The target is a (2Fe-2S) ferredoxin domain-containing protein from a Leptospiraceae bacterium.

Target sequence: MENYYESHIFVCENQREPGKRISCGNQNSLEIRNYLKSEVKGRGLSKKIRINSSGCLDRCEEGPVLVAYPKGDWFCIHNLEEAERFLENYVYSENKESISNLELKKTRE

Starting minibinder sequence: GIKRRVRIKMLYNKEKVLKKAKEEGINVILVENLLDYAKDDLLPDYREEGYDELIYDDDDEEITIKARKNEKGEIEVELDYIEYEN

Predicted starting complex, target first:
Amino acid sequence: MENYYESHIFVCENQREPGKRISCGNQNSLEIRNYLKSEVKGRGLSKKIRINSSGCLDRCEEGPVLVAYPKGDWFCIHNLEEAERFLENYVYSENKESISNLELKKTRE
Amino acid sequence: GIKRRVRIKMLYNKEKVLKKAKEEGINVILVENLLDYAKDDLLPDYREEGYDELIYDDDDEEITIKARKNEKGEIEVELDYIEYEN
């Protein structure tokens, strides 16, 4: 299979009514996604790296979550500082160990 | 505005979905990527709100892939394609 992007990242933006199961959209995931997209665009990398949205990925209690393809790696990113570390150490370089505290177990191994 | 919209809904069969996408002029490399990612990660048995979806979008188009298991345990896929006016 040919990969259209070197990194294709989906940020969960699902929102639920108050009092329902926790959701990523209610934990500021839109701000996270917007930051990631803006930074990738600002570095001129939009042809290689794509930041898009997803609905519920069934990991809401671990959220806000994102998944990065084609590797299938999952992360919890709570704020812009963590989003910056994710970009610098995972997306722009191969330094995943430095942000292992943000990484979640893969859904399928 | 929206220039055109295509909706594909069928039991999961990658070759059939890609054939239909090609016939409709949809980017088959992207669709194949999304189908593969959705199969790997979007197939939990139940969700409270019942949604599993990946959304690709840019200024020109949007591709949404949803995958879920039906009551027989079979995987169904929906592809929703929107092409925007420039």
């Amino acid at each position: 299979m040919e990969n259209y992007y070197e990194s294709h990242i989906f940020v969960c933006e699902n929102q639920r009514e108050p009092g329902k199961r926790i959701s990523c959209g209610n934990q500021n995931s839109l701000e996270i996604r917007n930051y990631l997209k803006s930074e990738v665009k600002g570095r001129g990398l939009s042809k290689k790296i794509r930041i898009n949205s997803s609905g519920c990925l069934d990991r809401c209690e671990e959220g806000p979550v994102l998944v990065a393809y084609p590797k299938g790696d999952w992360f919890c990113i709570h704020n812009l500082e963590e989003a910056e570390r994710f970009l610098e150490n995972y997306v722009y370089s191969e330094n995943k160990e430095s942000i292992s505290n943000l990484e979640l177990k893969k859904t399928r191994e | 505005g929206i220039k055109r919209r295509v909706r594909i809904k069928m039991l999961y069969n990658k070759e059939k979905v890609l054939k239909k996408a090609k016939e409709e002029g949809i980017n088959v490399i992207l669709v194949e990527n999304l189908l593969d990612y959705a199969k790997d990660d979007l197939l939990p048995d139940y969700r409270e709100e019942g949604y599993d979806e990946l959304i690709y979008d840019d200024d020109d188009e949007e591709i949404t892939i949803k995958a879920r298991k039906n009551e027989k345990g079979e995987i169904e896929v929906e592809l929703d394609y929107i092409e925007y006016e420039n």

All structures and binding effects here are model predictions, and experiments might show otherwise.

## Variant 1

Leu30→Gly and Tyr37→Asp altered the binder's second helix, and Glu49→Gly a loop. Leu30 had rested against target Tyr4 and Tyr37 against target Tyr69 and Pro70, while Glu49 only grazed target Arg16. The variant was predicted to bind far more weakly, and could not be placed reliably. Stripping large side chains from the helix probably removed nonpolar contact.

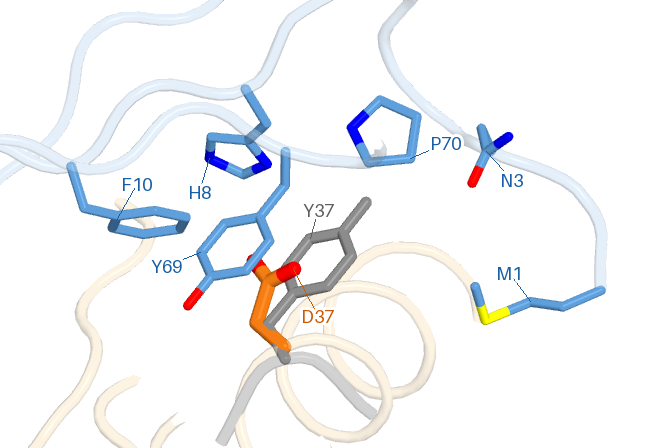
Tyr37→Asp, overlaid on the earlier pose near target Tyr69 and Pro70, with the old side chain gray, the new one orange and target residues blue. Dashes in these pictures mark polar contacts in a single prediction; a bond that most other predictions lack is treated as absent in the text.

## Variant 2

Leu30→Val, Asn33→Gln and Asp40→Glu all lay in the second helix. Leu30 had touched target Tyr4, Asn33 had hydrogen-bonded to the target backbone at Glu2 and Tyr4, and Asp40 had brushed target Thr107 and Arg108. A much weaker binder was expected. Val30 and Gln33 both met Tyr4, but the backbone bonds vanished, perhaps because glutamine was too long.

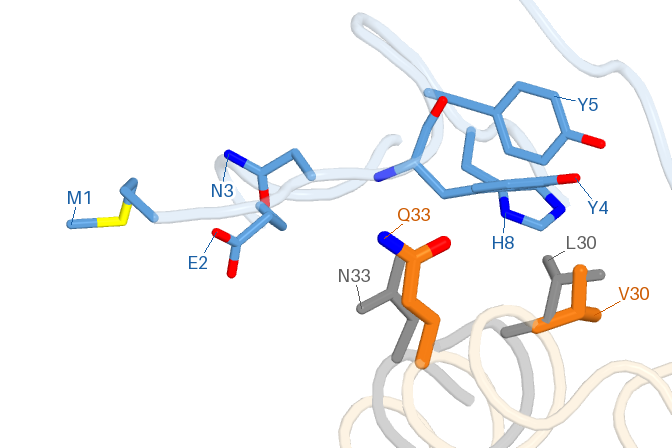
Asn33→Gln and Leu30→Val beside target Glu2 and Tyr4.

## Variant 3

Ile29→Lys and Asp36→Asn in the second helix accompanied Tyr46→Arg in a loop. Ile29 had lain against target Glu2 and Tyr4, and Asp36 against target Met1; Tyr46 had no steady partner. Predicted to bind more tightly, this variant became the incumbent. Lys29 kept the old contacts and added a salt bridge to Glu2, while Arg46 hydrogen-bonded to the backbone of target Leu57 and met target Asp58. Positive charge plausibly suited these acidic spots, though no edit was isolated.

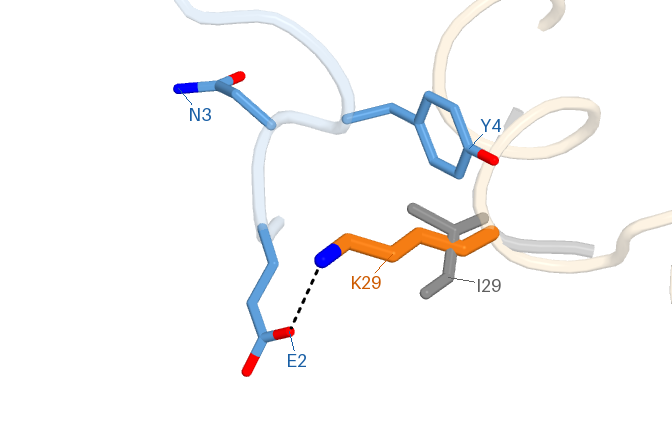
Ile29→Lys near target Glu2 and Tyr4.

## Variant 4

Next came Asn27→Asp in a loop, Asn33→His in the second helix and Asp57→Asn in the second strand. The original residues had hydrogen-bonded, respectively, to target Tyr4, the target backbone at Glu2 and Tyr4, and target Asn52. Predicted binding was far weaker than the incumbent's. No dependable pose emerged, possibly because hydrogen-bond donors and acceptors no longer matched.

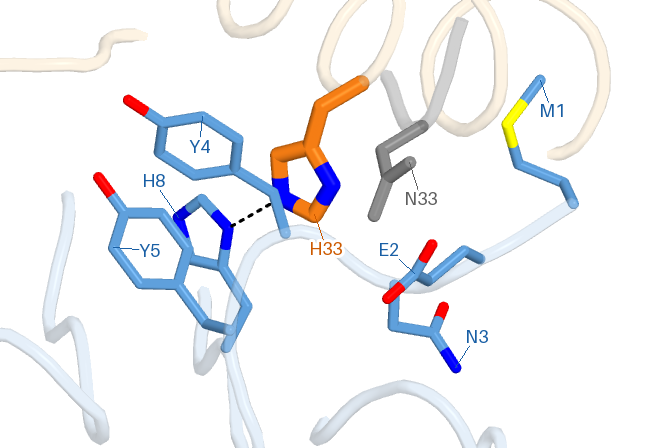
Asn33→His near target Glu2 and Tyr4.

## Variant 5

Lys16→Glu reversed a charge in the first helix, at a position without steady target contact. The variant was expected to be a weaker binder. Glu16 likewise had no partner, and binder Tyr56 lost touch with target His8, but the contacts offered no clear explanation.

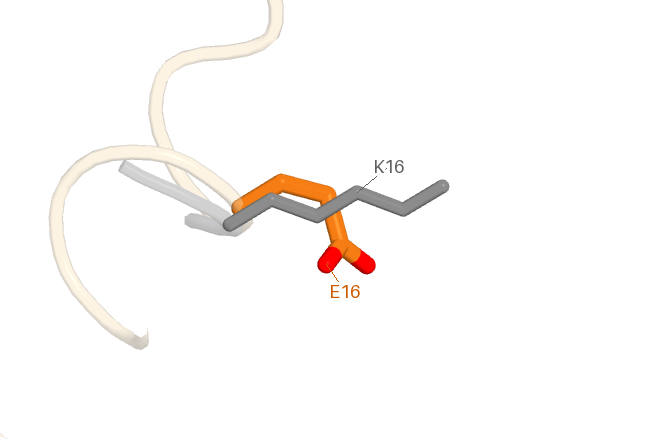
Lys16→Glu, with no target residue close enough to draw.

## Variant 6

Leu30→Tyr and Lys39→Glu in the second helix joined Asp57→Ser in the second strand. Leu30 had met target Tyr4 and Asp57 had bonded to target Asn52; Lys39 had no lasting contact. The design was predicted to bind much more weakly, with its placement uncertain. Tyrosine may have fitted poorly, or serine fallen short of Asn52.

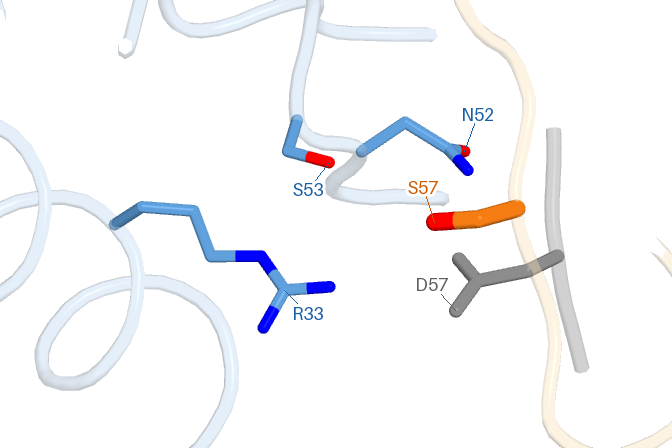
Asp57→Ser near target Asn52 and Ser53.

## Variant 7

Asn36→Ser and Leu42→Val changed the second helix, and Leu54→Ile the second strand. Asn36 had touched target Met1 and Leu54 target Phe10, whereas Leu42 had no steady partner. The expected result was a far weaker binder. Ser36 and Ile54 kept their partners, so the contacts did not explain the loss. Valine's poor helix propensity may have contributed.

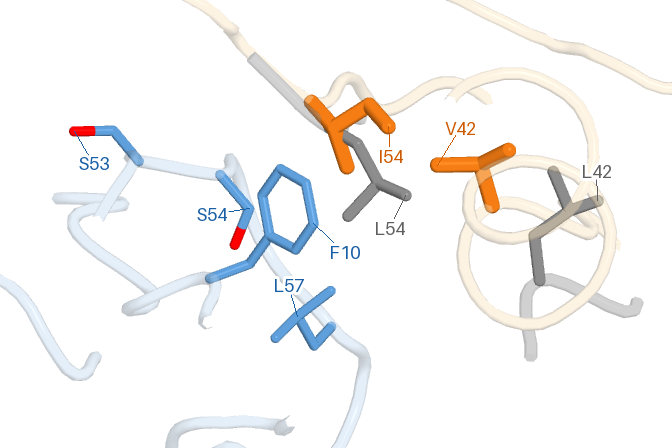
Leu54→Ile and Leu42→Val near target Phe10 and Leu57.

## Variant 8

Tyr37→Val in the second helix came with Glu53→Tyr and Asp57→Gln in the second strand. Tyr37 had leaned on target Tyr69, Glu53 had paired backbones with target Gly55, and Asp57 had bonded to target Asn52. Much weaker binding was predicted, and the pose was unreliable. Valine, like aspartate earlier, may have been too small to replace the ring.

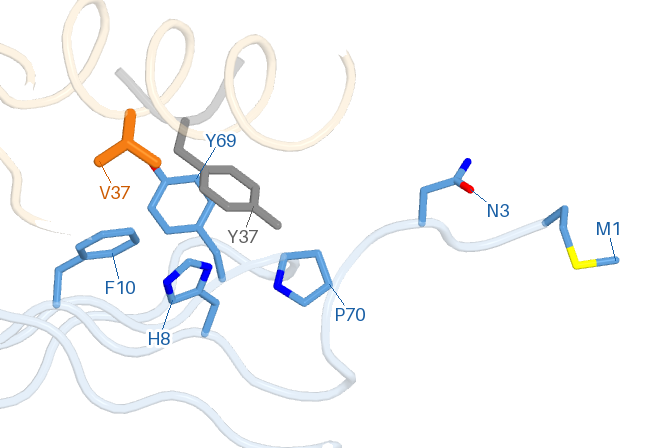
Tyr37→Val near target Tyr69 and Pro70.

## Variant 9

Lys29→Pro and Asp41→Glu fell in the second helix, and Leu54→Tyr in the second strand. Lys29 had formed the salt bridge to target Glu2, Asp41 had hydrogen-bonded to target Tyr69 and Thr107, and Leu54 had touched target Phe10. This was expected to be a far weaker binder, and no trustworthy pose was found. Proline cannot form a salt bridge, and the longer side chains may have crowded their sites.

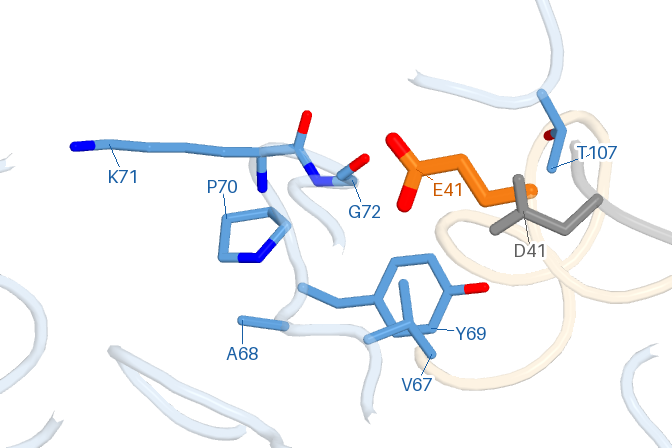
Asp41→Glu, overlaid on the earlier pose near target Tyr69 and Thr107.

## Variant 10

Tyr51→Phe removed a hydroxyl from a loop residue that skimmed target Cys56. Predicted binding was essentially unchanged, and the incumbent stayed. Phe51 made the same faint contact, suggesting that the hydroxyl contributed little.

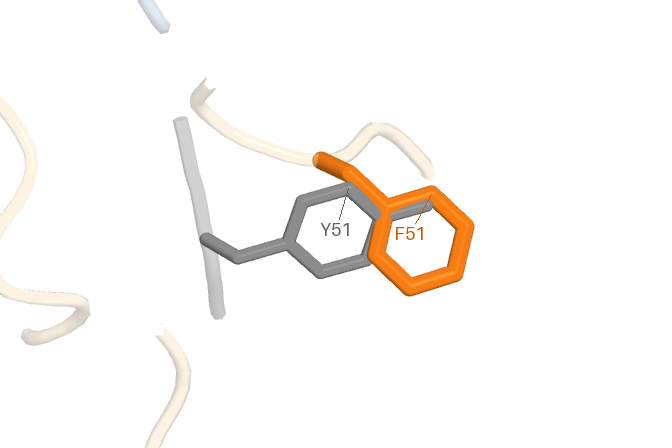
Tyr51→Phe, with the old binder overlaid on the new pose and no target residue close enough to draw.

## Variant 11

Asn36→Ala and Asp40→Asn in the second helix were combined with Ile55→Tyr in the second strand. Asn36 had touched target Met1, Asp40 had grazed target Thr107 and Arg108, and Ile55 had paired backbones with target Ser53. The variant was predicted to bind about as tightly as the incumbent, which was retained. Ala36 still met Met1, Asn40 made a backbone bond with Arg108, and Tyr55 kept the pairing, which probably depended little on side-chain size.

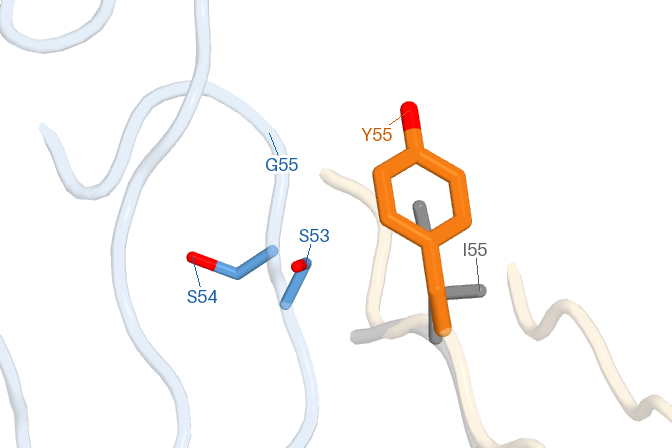
Ile55→Tyr beside target Ser53 and Ser54.

## Variant 12

Glu48→Asp shortened a loop residue with no steady target contact. Expected binding hardly moved, so the edit was not kept. Asp48 preserved the charge and also lacked a partner, although binder Arg46 slipped away from target Asp58.

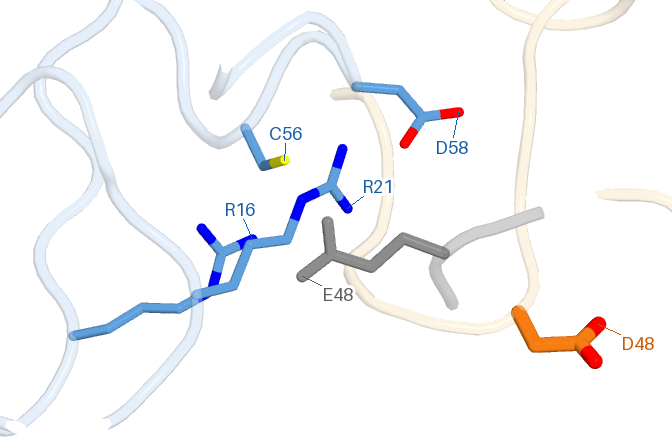
Glu48→Asp near target Arg21 and Asp58.

## Variant 13

Leu30→Arg alone replaced the second-helix leucine lying against target Tyr4. The variant was predicted to bind far more weakly and had no reliable placement. Together with the glycine, valine and tyrosine variants, this isolated edit suggested that the site favored leucine's particular nonpolar shape.

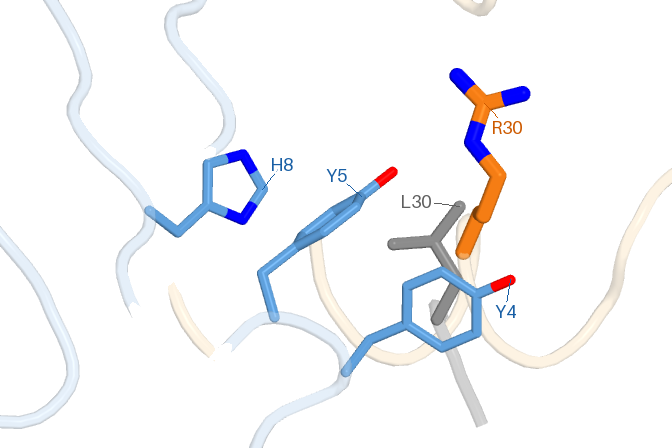
Leu30→Arg near target Tyr4, Tyr5 and His8.

## Variant 14

Asn33→Glu, Asp40→Gln and Asp41→Gln lengthened side chains in the second helix. Asn33 had bonded to the target backbone at Glu2 and Tyr4, Asp40 had brushed target Thr107 and Arg108, and Asp41 had bonded to target Tyr69 and Thr107 while touching Trp74. A much weaker binder was expected. Glu33 bonded instead to target Tyr4, Tyr5 and His8, Gln41 retained only Tyr69, and binder Lys29 lost its salt bridge. The new bonds apparently could not replace the original arrangement.

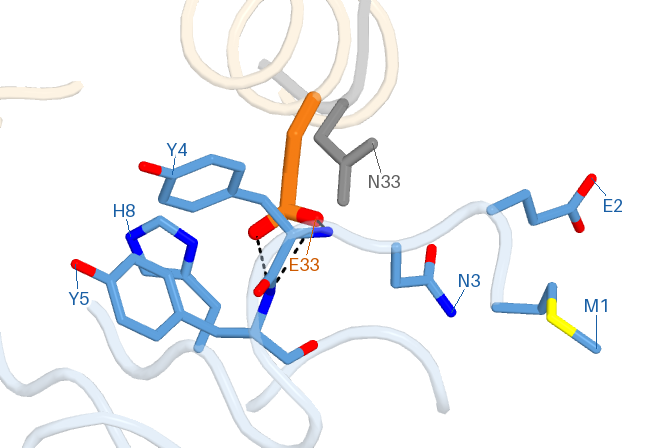
Asn33→Glu near target Tyr4, Tyr5 and His8.

## Variant 15

Glu32→Ala and Asn33→Arg in the second helix accompanied Arg46→Lys in the loop. Glu32 had touched target Met1, Asn33 had held the nearby target backbone, and Arg46 had engaged target Leu57 and Asp58. Binding was predicted to be far weaker, with the pose in doubt. Once again, a larger residue at position 33 may have disrupted a short-range fit.

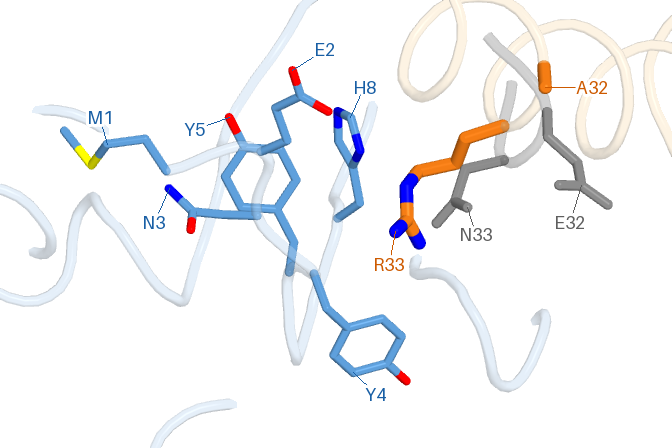
Asn33→Arg and Glu32→Ala near target Met1, Glu2 and Tyr4.

## Variant 16

Pro44→Asp in the second helix joined the loop edits Glu48→Asp and Tyr51→Leu. Pro44 had grazed target Arg108 and Tyr51 target Cys56; Glu48 had no steady partner. The variant was expected to bind more weakly. The new residues made only faint contacts, while binder Glu32, Arg46 and Tyr56 each lost one. Since Glu48→Asp alone had been neutral, the other edits or the combination probably mattered.

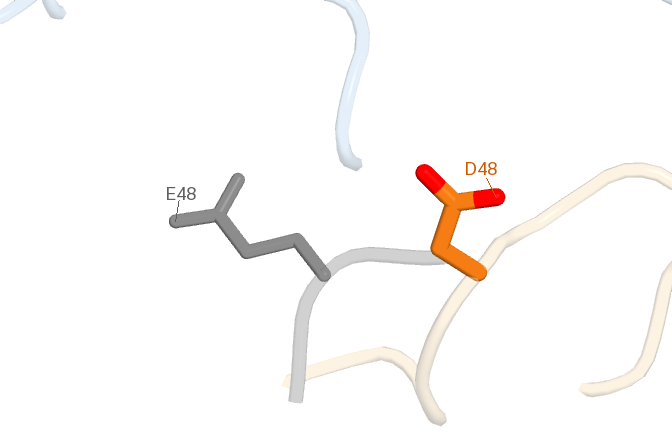
Glu48→Asp, with the old binder overlaid on the new pose and no target residue close enough to draw.

## Variant 17

Ala38→Met enlarged a second-helix residue that had no steady target contact. Expected to be a stronger binder, this design became the incumbent. Met38 itself still lacked a target partner, but binder Tyr37 and Asp41 gained hydrogen bonds to target Asn3 and Trp74, respectively, and binder Leu42 reached target Leu57. Methionine may have adjusted how the helix sat within the binder.

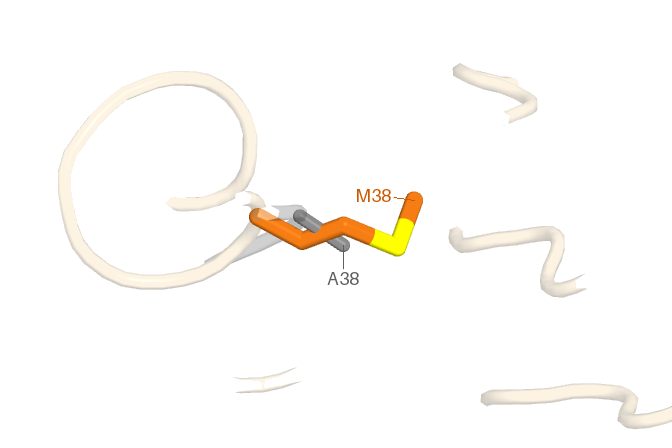
Ala38→Met, with no target residue close enough to draw.

## Variant 18

Arg46→Gln in the loop came with Ile55→Pro and Tyr56→Phe in the second strand. Arg46 had touched target Asp58, Ile55 had paired backbones with target Ser53, and Tyr56 had hydrogen-bonded to target Tyr5. The variant was predicted to bind much more weakly and could not be positioned with confidence. Proline lacks the backbone NH used in strand pairing, and phenylalanine lacks a hydroxyl; either could have mattered.

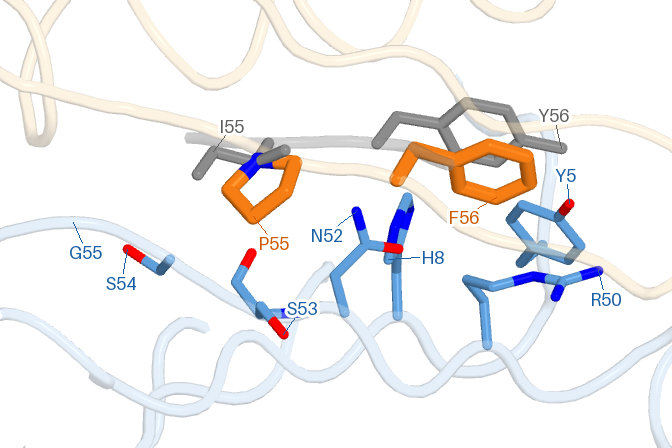
Ile55→Pro and Tyr56→Phe near target Ser53 and Tyr5.

## Variant 19

Lys20→Leu altered the first helix, and Leu34→Ile and Asp45→Asn the second. Only Leu34 had a steady contact, with target Phe10. Tighter binding was predicted, and all three edits were carried forward. Ile34 merely brushed Phe10, and Asn45 lay loosely by target Asp58, Lys106 and Thr107. Elsewhere, binder Leu30 reached target Tyr5, and binder Arg46 and Glu48 gained hydrogen bonds involving the backbone at target Cys56 and Asp58. Removing a negative charge near Asp58 may have helped, but no edit was tested alone.

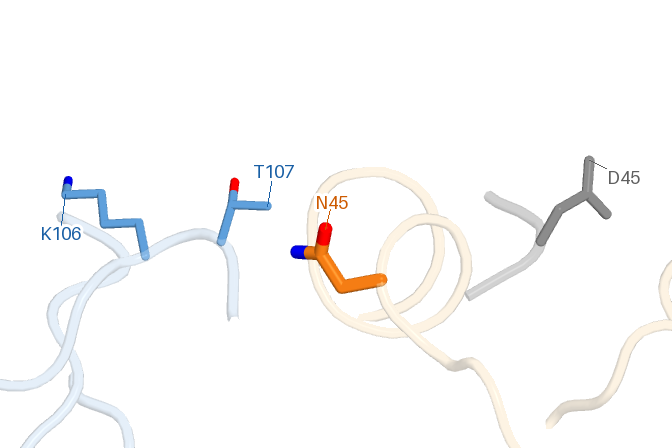
Asp45→Asn near target Lys106 and Thr107, with the old binder overlaid on the new pose.

## What the predictions favor

Variant 19 was the best design, predicted to bind far more tightly than the start through a confidently modelled interface. It carried Lys20→Leu, Ile29→Lys, Leu34→Ile, Asp36→Asn, Ala38→Met, Asp45→Asn and Tyr46→Arg.

Final sequence: GIKRRVRIKMLYNKEKVLKLAKEEGINVKLVENILNYMKDDLLPNRREEGYDELIYDDDDEEITIKARKNEKGEIEVELDYIEYEN

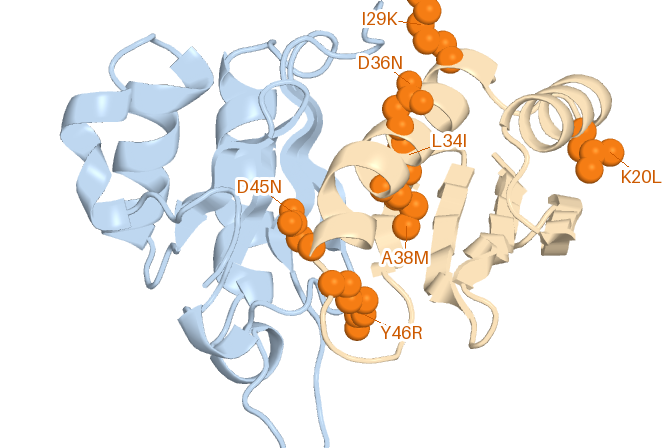
The final complex, with the target pale blue, the binder pale orange and side chains that differ from the start as orange spheres.

At the target's N-terminus, the predictions favored nonpolar Leu30 against Tyr4, a short Asn33 amide bonding to the backbone, and positive Lys29 beside Glu2. Further along the binder's helix, they favored aromatic Tyr37 and short, acidic Asp41 at target Tyr69, supported by Met38. In the binder's loop, Arg46 suited target Asp58. The binder's strand paired with target Ser53 and Gly55, presenting Leu54 to Phe10, Tyr56 to Tyr5 and Asp57 to Asn52.

Most of these preferences rested on combined edits, with only positions 30 and 38 tested alone. Positions 36 and 55 tolerated alanine and tyrosine, respectively. The predictions argued against replacing Leu30 or Asp57, lengthening Asn33 or Asp41, shrinking Tyr37, reversing the charge of Lys16, or putting proline in the pairing strand.